The target is YoeB, a putative bacterial mRNA interferase: MKLVWTLSSWDDYEFWQRTDARMVEKINDLIRNAKRTPFAGLGKPEPLKGDMAGYWSRRITAEHRFVYRVSGSGSEQRLEVIQCRFHYQ

The starting design is a 64-residue minibinder: STKDEVAKLLSKGKKEAAKSGDVDKVAEKYVDEMMEILGKNPKKREENKEDFKIMIEYALAEAQ

Predicted starting complex, target first:
Amino acid sequence: MKLVWTLSSWDDYEFWQRTDARMVEKINDLIRNAKRTPFAGLGKPEPLKGDMAGYWSRRITAEHRFVYRVSGSGSEQRLEVIQCRFHYQ
Amino acid sequence: STKDEVAKLLSKGKKEAAKSGDVDKVAEKYVDEMMEILGKNPKKREENKEDFKIMIEYALAEAQ
């Protein structure tokens, strides 16, 4: 499964790299877990609705969410990270 | 709740896929209902159903 970042989610990830290595480790755990089991497991994964339908959210902390989706098939399977800082709205 | 409705639909799909062995066909069967649970209109021509079908397929496969 390929790992894909948006510009925004990469900015979030770089923010944590600069400011809090513990958050980077939590996000890395969530990525590894989501690649194995996209819709169950670490961080209380929940489906999003409405304009965000098709995306999923996992908790990093009380204040921060890991937002992602899966797409593609076979060798083109992708885990797309949309956000890993703040709460979505 | 949305999470509960999703879980119920996926549980039903997992049982059917286990009986038929055809995850793709079961996922296709449940795309419209999943979209409705998630607040999308499956009757709109502009809606991209493929992402929802893929989501269901992964969920059915990860059960076992």
């Amino acid at each position: 499964m390929k790992l894909v970042w948006t510009l925004s989610s990469w900015d979030d990830y770089e923010f944590w790299q600069r400011t809090d290595a513990r958050m980077v480790e939590k996000i890395n755990d969530l990525i590894r877990n989501a690649k194995r089991t996209p819709f169950a497991g670490l961080g209380k994964p929940e489906p999003l609705k409405g304009d965000m339908a098709g995306y999923w959210s996992r908790r990093i902390t009380a204040e921060h969410r890991f937002v992602y989706r899966v797409s593609g098939s076979g060798s083109e399977q992708r885990l797309e990270v949309i956000q890993c800082r703040f709460h979505y709205q | 709740s949305t999470k509960d409705e999703v879980a119920k639909l996926l549980s039903k799909g997992k049982k059917e896929a286990a009986k038929s062995g055809d995850v793709d066909k079961v996922a296709e069967k449940y795309v419209d209902e999943m979209m409705e649970i998630l607040g999308k209109n499956p009757k709109k021509r502009e809606e991209n159903k493929e992402d929802f079908k893929i989501m269901i397929e992964y969920a059915l496969a990860e059960a076992q």

The site on YoeB is made largely of loops, with some strand and helix. It offers nonpolar surface at Pro38, Phe39, Pro47, Trp56 and Val70, loop backbone between Pro45 and Gly54, and polar side chains including Thr37, Glu46, Arg69 and Gln77. All structures and binding outcomes described here are computed predictions, not measurements.

The first variant puts asparagine in place of Asp51, in the binder's third helix. The starting design has no reliable placement on YoeB, so the aspartate has no assignable contacts. The predicted effect on binding is strongly favorable. The binder now takes a defined position, with Asn51 against target Gly54. The two side chains are similar in size, so the gain probably comes from removing a negative charge that is costly to bury. This design becomes the running best.

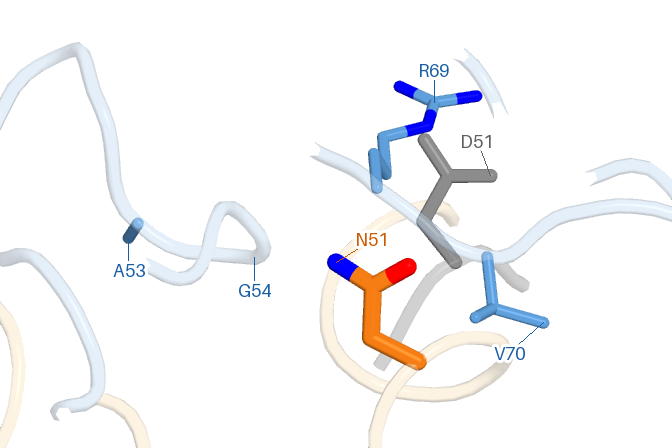
Asparagine (orange) in place of binder Asp51 (gray), with target Ala53, Gly54, Arg69 and Val70 in blue. Here and below, any dashes link polar atoms that lie close in one sampled model; a bond that most other predictions lack is treated as absent in the text.

Next comes phenylalanine in place of Tyr58, a third-helix residue that rests against target Pro38, Phe39 and Gln77 and hydrogen-bonds to that glutamine. This binder should bind far less avidly than the running best. It has no dependable docking position. Only a hydroxyl has been removed, which suggests that the bond to Gln77 matters greatly.

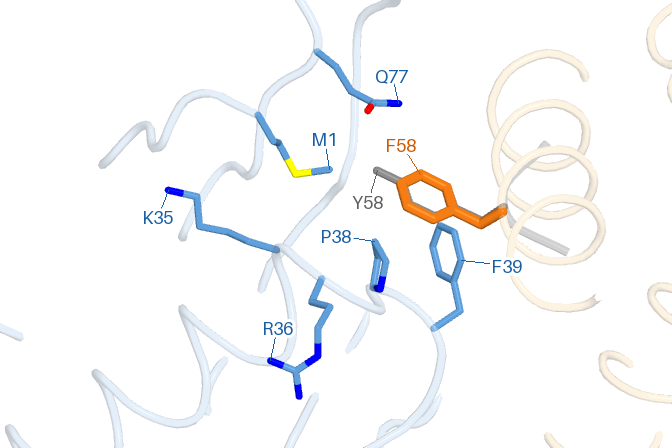
Phenylalanine in place of binder Tyr58, with target Pro38, Phe39 and Gln77.

One turn earlier, a variant has phenylalanine in place of Ile54, which touches target Phe39, Val70 and Ser71. Predicted binding after this replacement is much weaker. No convincing complex forms, perhaps because a rigid aromatic ring cannot fit the space that the branched isoleucine fills.

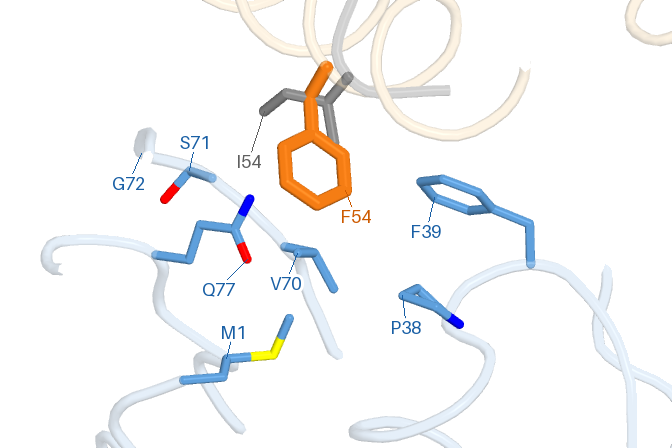
Phenylalanine in place of binder Ile54, with target Phe39, Val70 and Ser71.

In the second helix, tyrosine goes in place of Leu38, which contacts target Ala53 and shares a backbone-to-backbone hydrogen bond with target Gly50. The computed effect is severely detrimental. The binder's placement becomes uncertain. A larger side chain may hold the two backbones too far apart to pair.

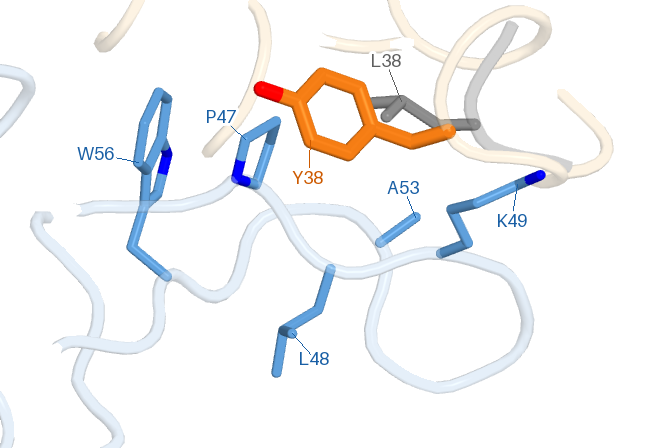
Tyrosine in place of binder Leu38, overlaid on the earlier pose beside target Pro47, Ala53 and Trp56.

In the first helix, arginine goes in place of Lys3, which hydrogen-bonds to the backbone of target Pro45 and leans on target Pro47. This variant is expected to bind about as avidly as the running best. Arginine keeps the backbone bond and trades the proline contact for packing and a salt bridge with target Glu46. The exchange appears to be even, and Lys3 stays.

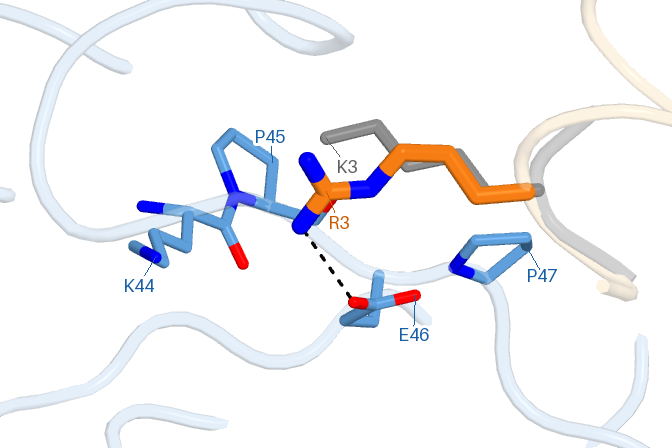
Arginine in place of binder Lys3, with target Pro45, Glu46 and Pro47.

Another variant has asparagine in place of Lys3, the partner of target Pro45 and Pro47. Modelled binding is much weaker, and no clear arrangement emerges. Asparagine can donate hydrogen bonds, but the position seems to need the reach or positive charge that lysine and arginine share.

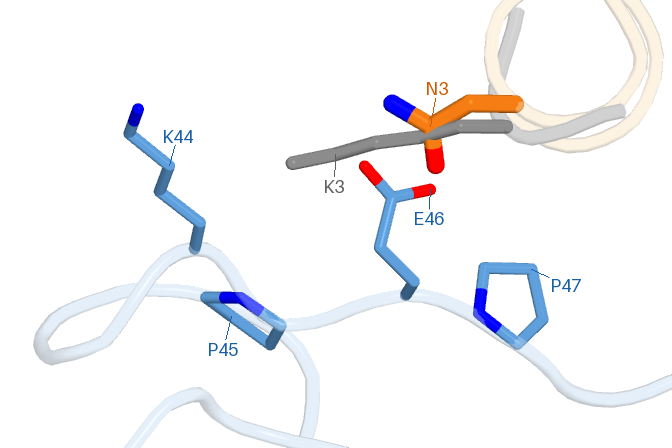
Asparagine in place of binder Lys3, overlaid on the earlier pose beside target Pro45, Glu46 and Pro47.

Glutamine in place of Ile54 changes the side chain facing target Phe39, Val70 and Ser71. The predicted effect is detrimental. Glutamine keeps all three contacts and adds hydrogen bonds to the target's Gly72 backbone and Gln77, while binder Glu62 loses its bond to target Thr37. The new bonds apparently fail to repay that loss and the cost of burying an amide.

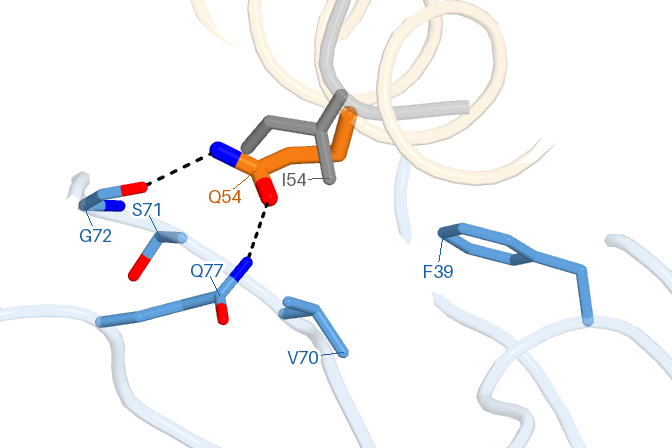
Glutamine in place of binder Ile54, with target Phe39, Gly72 and Gln77.

Alanine in place of Ile54 presents just a methyl group to the same patch. This binder should bind far less avidly than the running best. Of the isoleucine's partners, alanine reaches only Ser71, and binder Tyr58 and Glu62 lose their hydrogen bonds to target Gln77 and Thr37. New contacts elsewhere, including a bond from binder Thr2 to target Lys49, do not compensate. The bulk of Ile54 probably helps seat the whole helix.

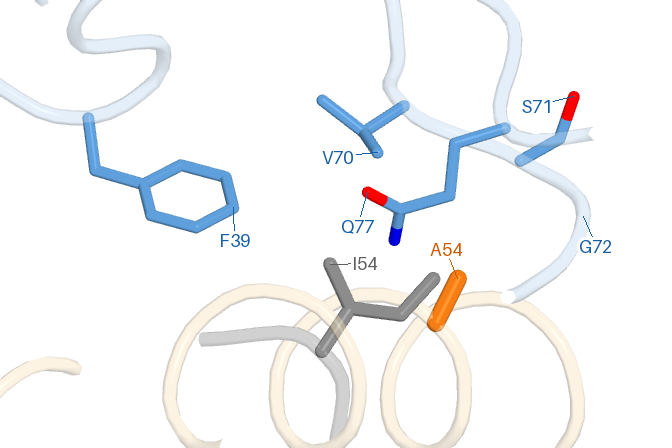
Alanine in place of binder Ile54, with target Phe39, Val70 and Ser71.

Aspartate goes in place of Tyr58, whose ring meets target Pro38, Phe39 and Gln77. Binding is predicted to be much weaker. The binder finds no settled position, plausibly because a short, charged side chain neither covers the nonpolar surface nor reaches the glutamine.

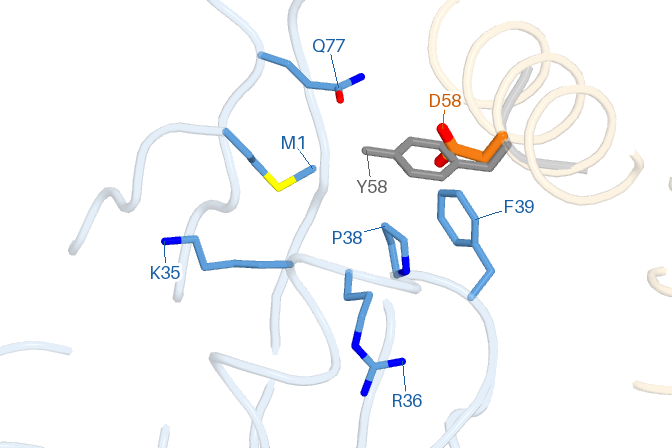
Aspartate in place of binder Tyr58, overlaid on the earlier pose beside target Pro38, Phe39 and Gln77.

The next variant has glutamate in place of Val6, a first-helix residue lying against target Pro47. The modelled effect is strongly detrimental, and the complex is no longer well defined. A proline ring offers nothing to balance a charge, so a carboxylate is probably poorly accommodated here.

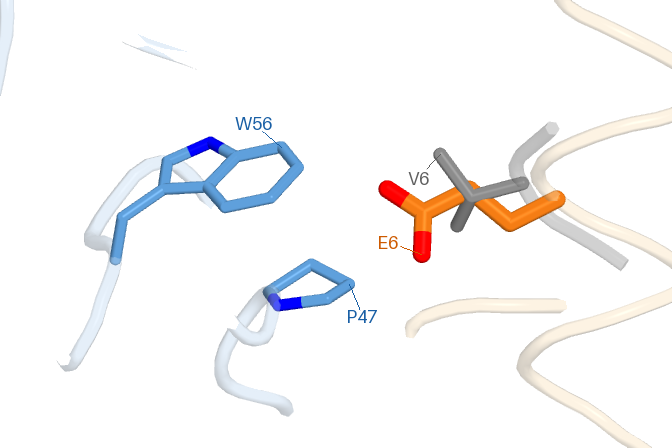
Glutamate in place of binder Val6, overlaid on the earlier pose beside target Pro47 and Trp56.

Serine in place of Ile54 again alters the contact with target Phe39, Val70 and Ser71. This binder is expected to bind less avidly than the running best. Serine keeps only Ser71 of those partners and bonds to the target's Gly72 backbone. The first helix gains contacts, but binder Tyr58 and Glu62 lose their hydrogen bonds. The Gly72 bond, which glutamine also makes, may explain why both polar replacements cost less than alanine.

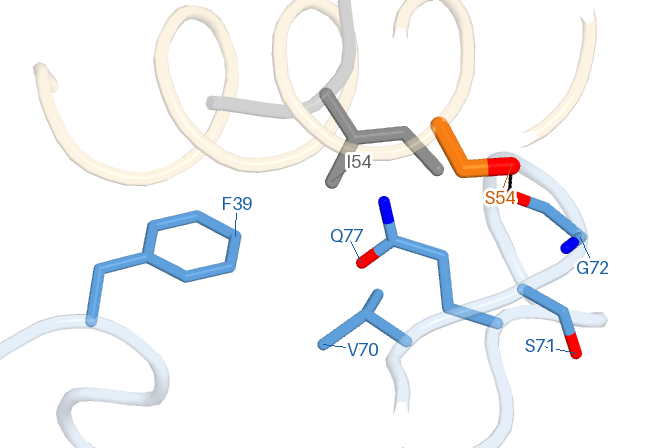
Serine in place of binder Ile54, with target Phe39, Ser71 and Gly72.

Isoleucine goes in place of Lys3, which reaches the target's Pro45 backbone and Pro47. Computed binding is much weaker, with no trustworthy placement. A nonpolar side chain cannot supply the hydrogen bond, which supports the idea that this position needs a long, positively charged donor.

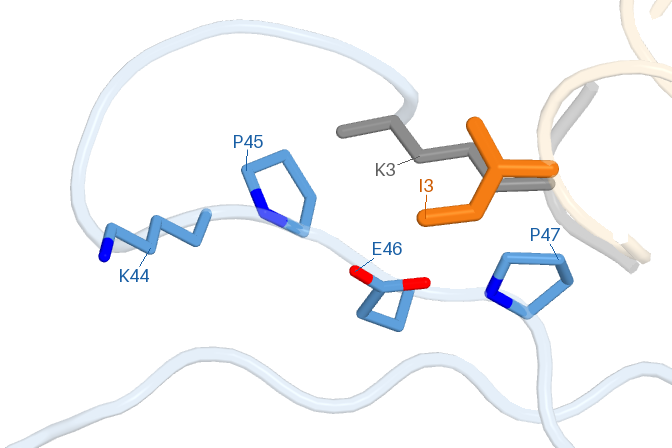
Isoleucine in place of binder Lys3, overlaid on the earlier pose beside target Pro45, Glu46 and Pro47.

In the third helix, alanine goes in place of Asn48, which only grazes target Ala53. The predicted effect is favorable. Alanine makes no lasting contact itself, but binder Lys40 now touches Ala53 and bonds to its backbone, while binder Lys44 loses a bond to the backbone of target Asp51. The benefit looks indirect: a small, helix-favoring residue may let the neighboring loop settle. Ala48 joins Asn51 in the running best.

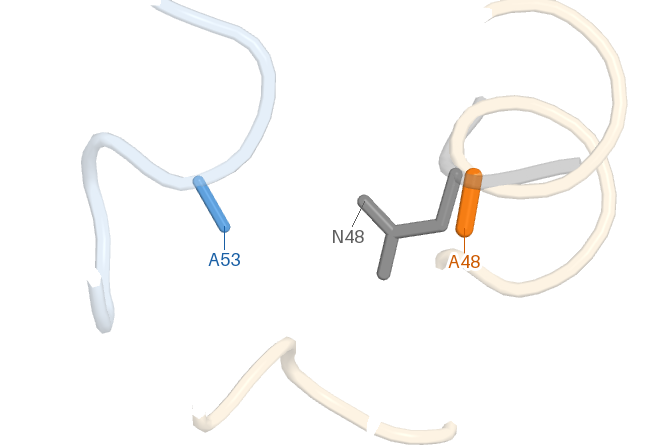
Alanine in place of binder Asn48, with target Ala53.

Within that binder loop, tyrosine goes in place of Lys40, now engaged with target Ala53. This variant should bind more avidly than the running best. Tyrosine lies across target Ala53 and Gly54 and hydrogen-bonds to the Gly54 backbone, and binder Leu38 gains contact with target Pro47. A flat ring likely suits the surface that these small residues leave open. Tyr40 is carried forward.

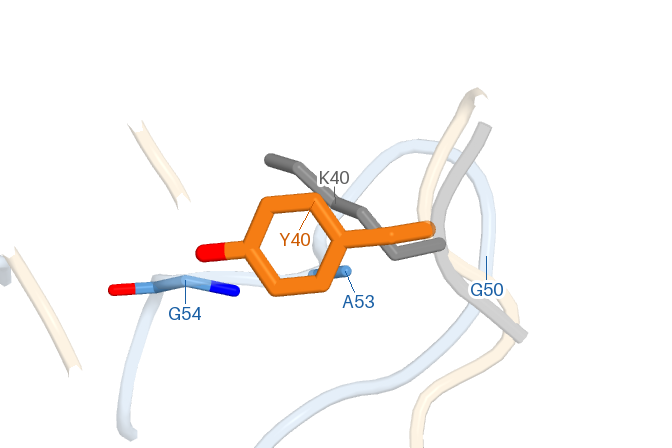
Tyrosine in place of binder Lys40, with target Gly50, Ala53 and Gly54.

On this background, leucine goes in place of Tyr58, which still covers target Pro38 and Phe39 and bonds to Gln77. Predicted binding is much weaker. Leucine keeps the nonpolar partners but misses Gln77. Binder Ile54, Met55 and Glu62 also lose their respective contacts with target Phe39, Trp56 and Thr37. Hydrophobicity alone seems insufficient to hold this stretch of helix in place.

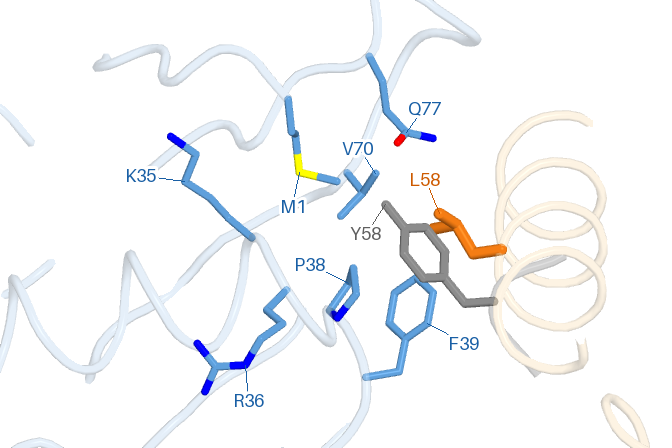
Leucine in place of binder Tyr58, with target Pro38, Phe39 and Gln77.

Lysine in place of Val6 changes a residue that touches target Pro47. The computed effect is severely detrimental, leaving the binding arrangement unresolved. Since charges of both signs fare badly, the likely requirement is a compact, nonpolar side chain.

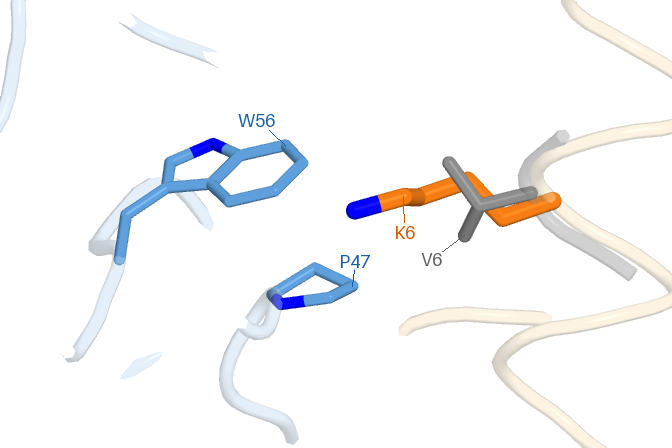
Lysine in place of binder Val6, overlaid on the earlier pose beside target Pro47 and Trp56.

Isoleucine goes in place of Glu47, a third-helix residue that forms a salt bridge with target Arg69. This binder is expected to bind far less avidly than the running best. Isoleucine touches target Gly54, Tyr55 and Arg69 but cannot pair with the charge. Binder Tyr40 loses its Ala53 contact and Gly54 bond, although binder Asn41 and Lys44 gain bonds to target Asp51. The salt bridge may help keep this region aligned.

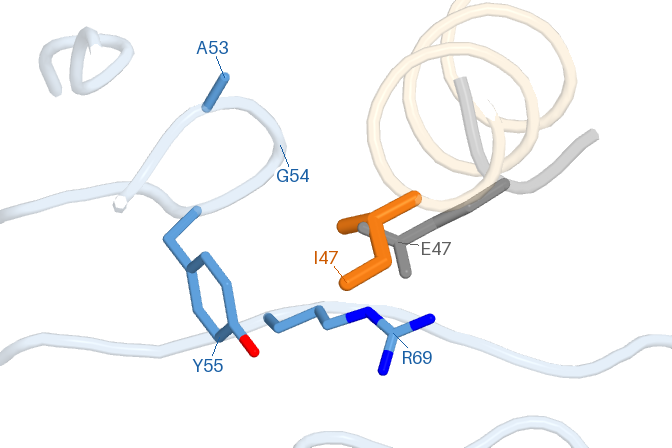
Isoleucine in place of binder Glu47, with target Gly54, Tyr55 and Arg69.

Tryptophan goes in place of Tyr40, which covers target Ala53 and Gly54 and bonds to the latter's backbone. Modelled binding is much weaker. Tryptophan extends its contacts to target Lys49 and Gly50 and bonds instead to the Leu48 backbone, and its loop neighbors gain hydrogen bonds. However, binder Lys3 and Val6 lose their hold on target Pro45 and Pro47. The larger ring seems to win local contacts by tipping the first helix away.

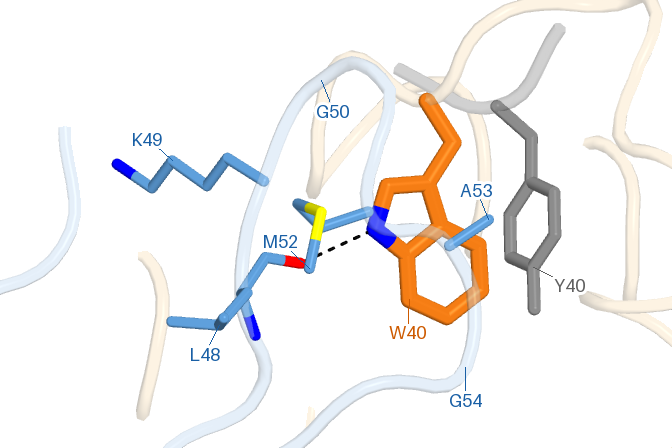
Tryptophan in place of binder Tyr40, with target Leu48, Lys49, Gly50, Ala53 and Gly54.

Another variant has tryptophan in place of Tyr58, the partner of target Pro38, Phe39 and Gln77. The predicted effect is roughly neutral. Tryptophan preserves the nonpolar contacts and the Gln77 hydrogen bond and also reaches target Met1 and Arg36, while binder Tyr40 loses its packing against target Gly54. An aromatic ring with a hydrogen-bond donor appears to be what counts. Tyr58 stays.

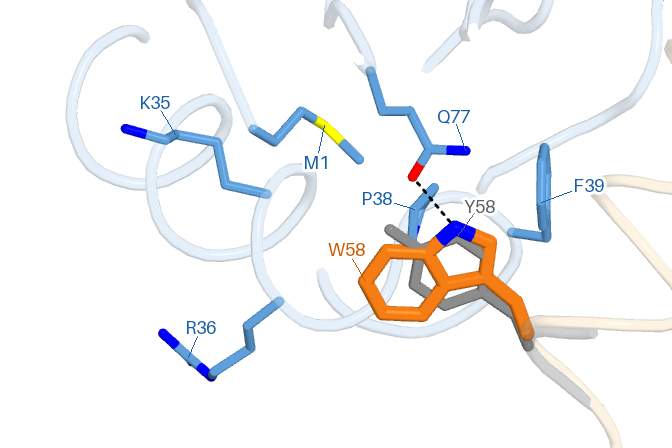
Tryptophan in place of binder Tyr58, with target Met1, Arg36, Pro38, Phe39 and Gln77.

The best design overall carries Tyr40, Ala48 and Asn51, has a confidently modelled interface, and is predicted to bind far better than the start: STKDEVAKLLSKGKKEAAKSGDVDKVAEKYVDEMMEILGYNPKKREEAKENFKIMIEYALAEAQ

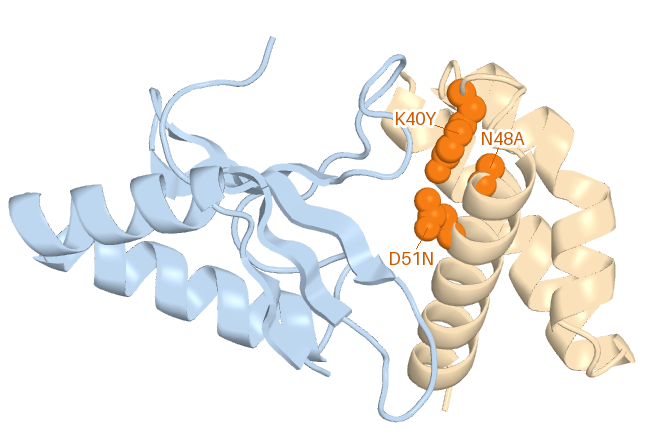
The final complex, with the target pale blue, the binder pale orange and the side chains that differ from the start as orange spheres.

On the binder's third helix, the predictions favor an aromatic hydrogen-bond donor at position 58, covering target Pro38 and Phe39 while reaching Gln77. Isoleucine at 54 outperforms the aromatic, smaller and polar alternatives tried. Glutamate suits 47, opposite target Arg69, while neutral asparagine is preferred to aspartate at 51 and alanine to asparagine at 48. Binder Met55 touches target Phe39 and Trp56, and binder Glu62 bonds to target Thr37, but neither is tested by replacement.

Facing the target loop from Pro45 to Gly54, the predictions favor lysine or arginine at binder position 3, a compact nonpolar residue at 6, leucine over tyrosine at 38, and tyrosine at 40. They argue against charge at 6, extra bulk at 38 or beyond tyrosine at 40, and loss of the donor at 58. Added local contacts are a poor guide on their own, so a replacement is best judged by whether the first helix, the loop and the third helix all remain engaged in the model.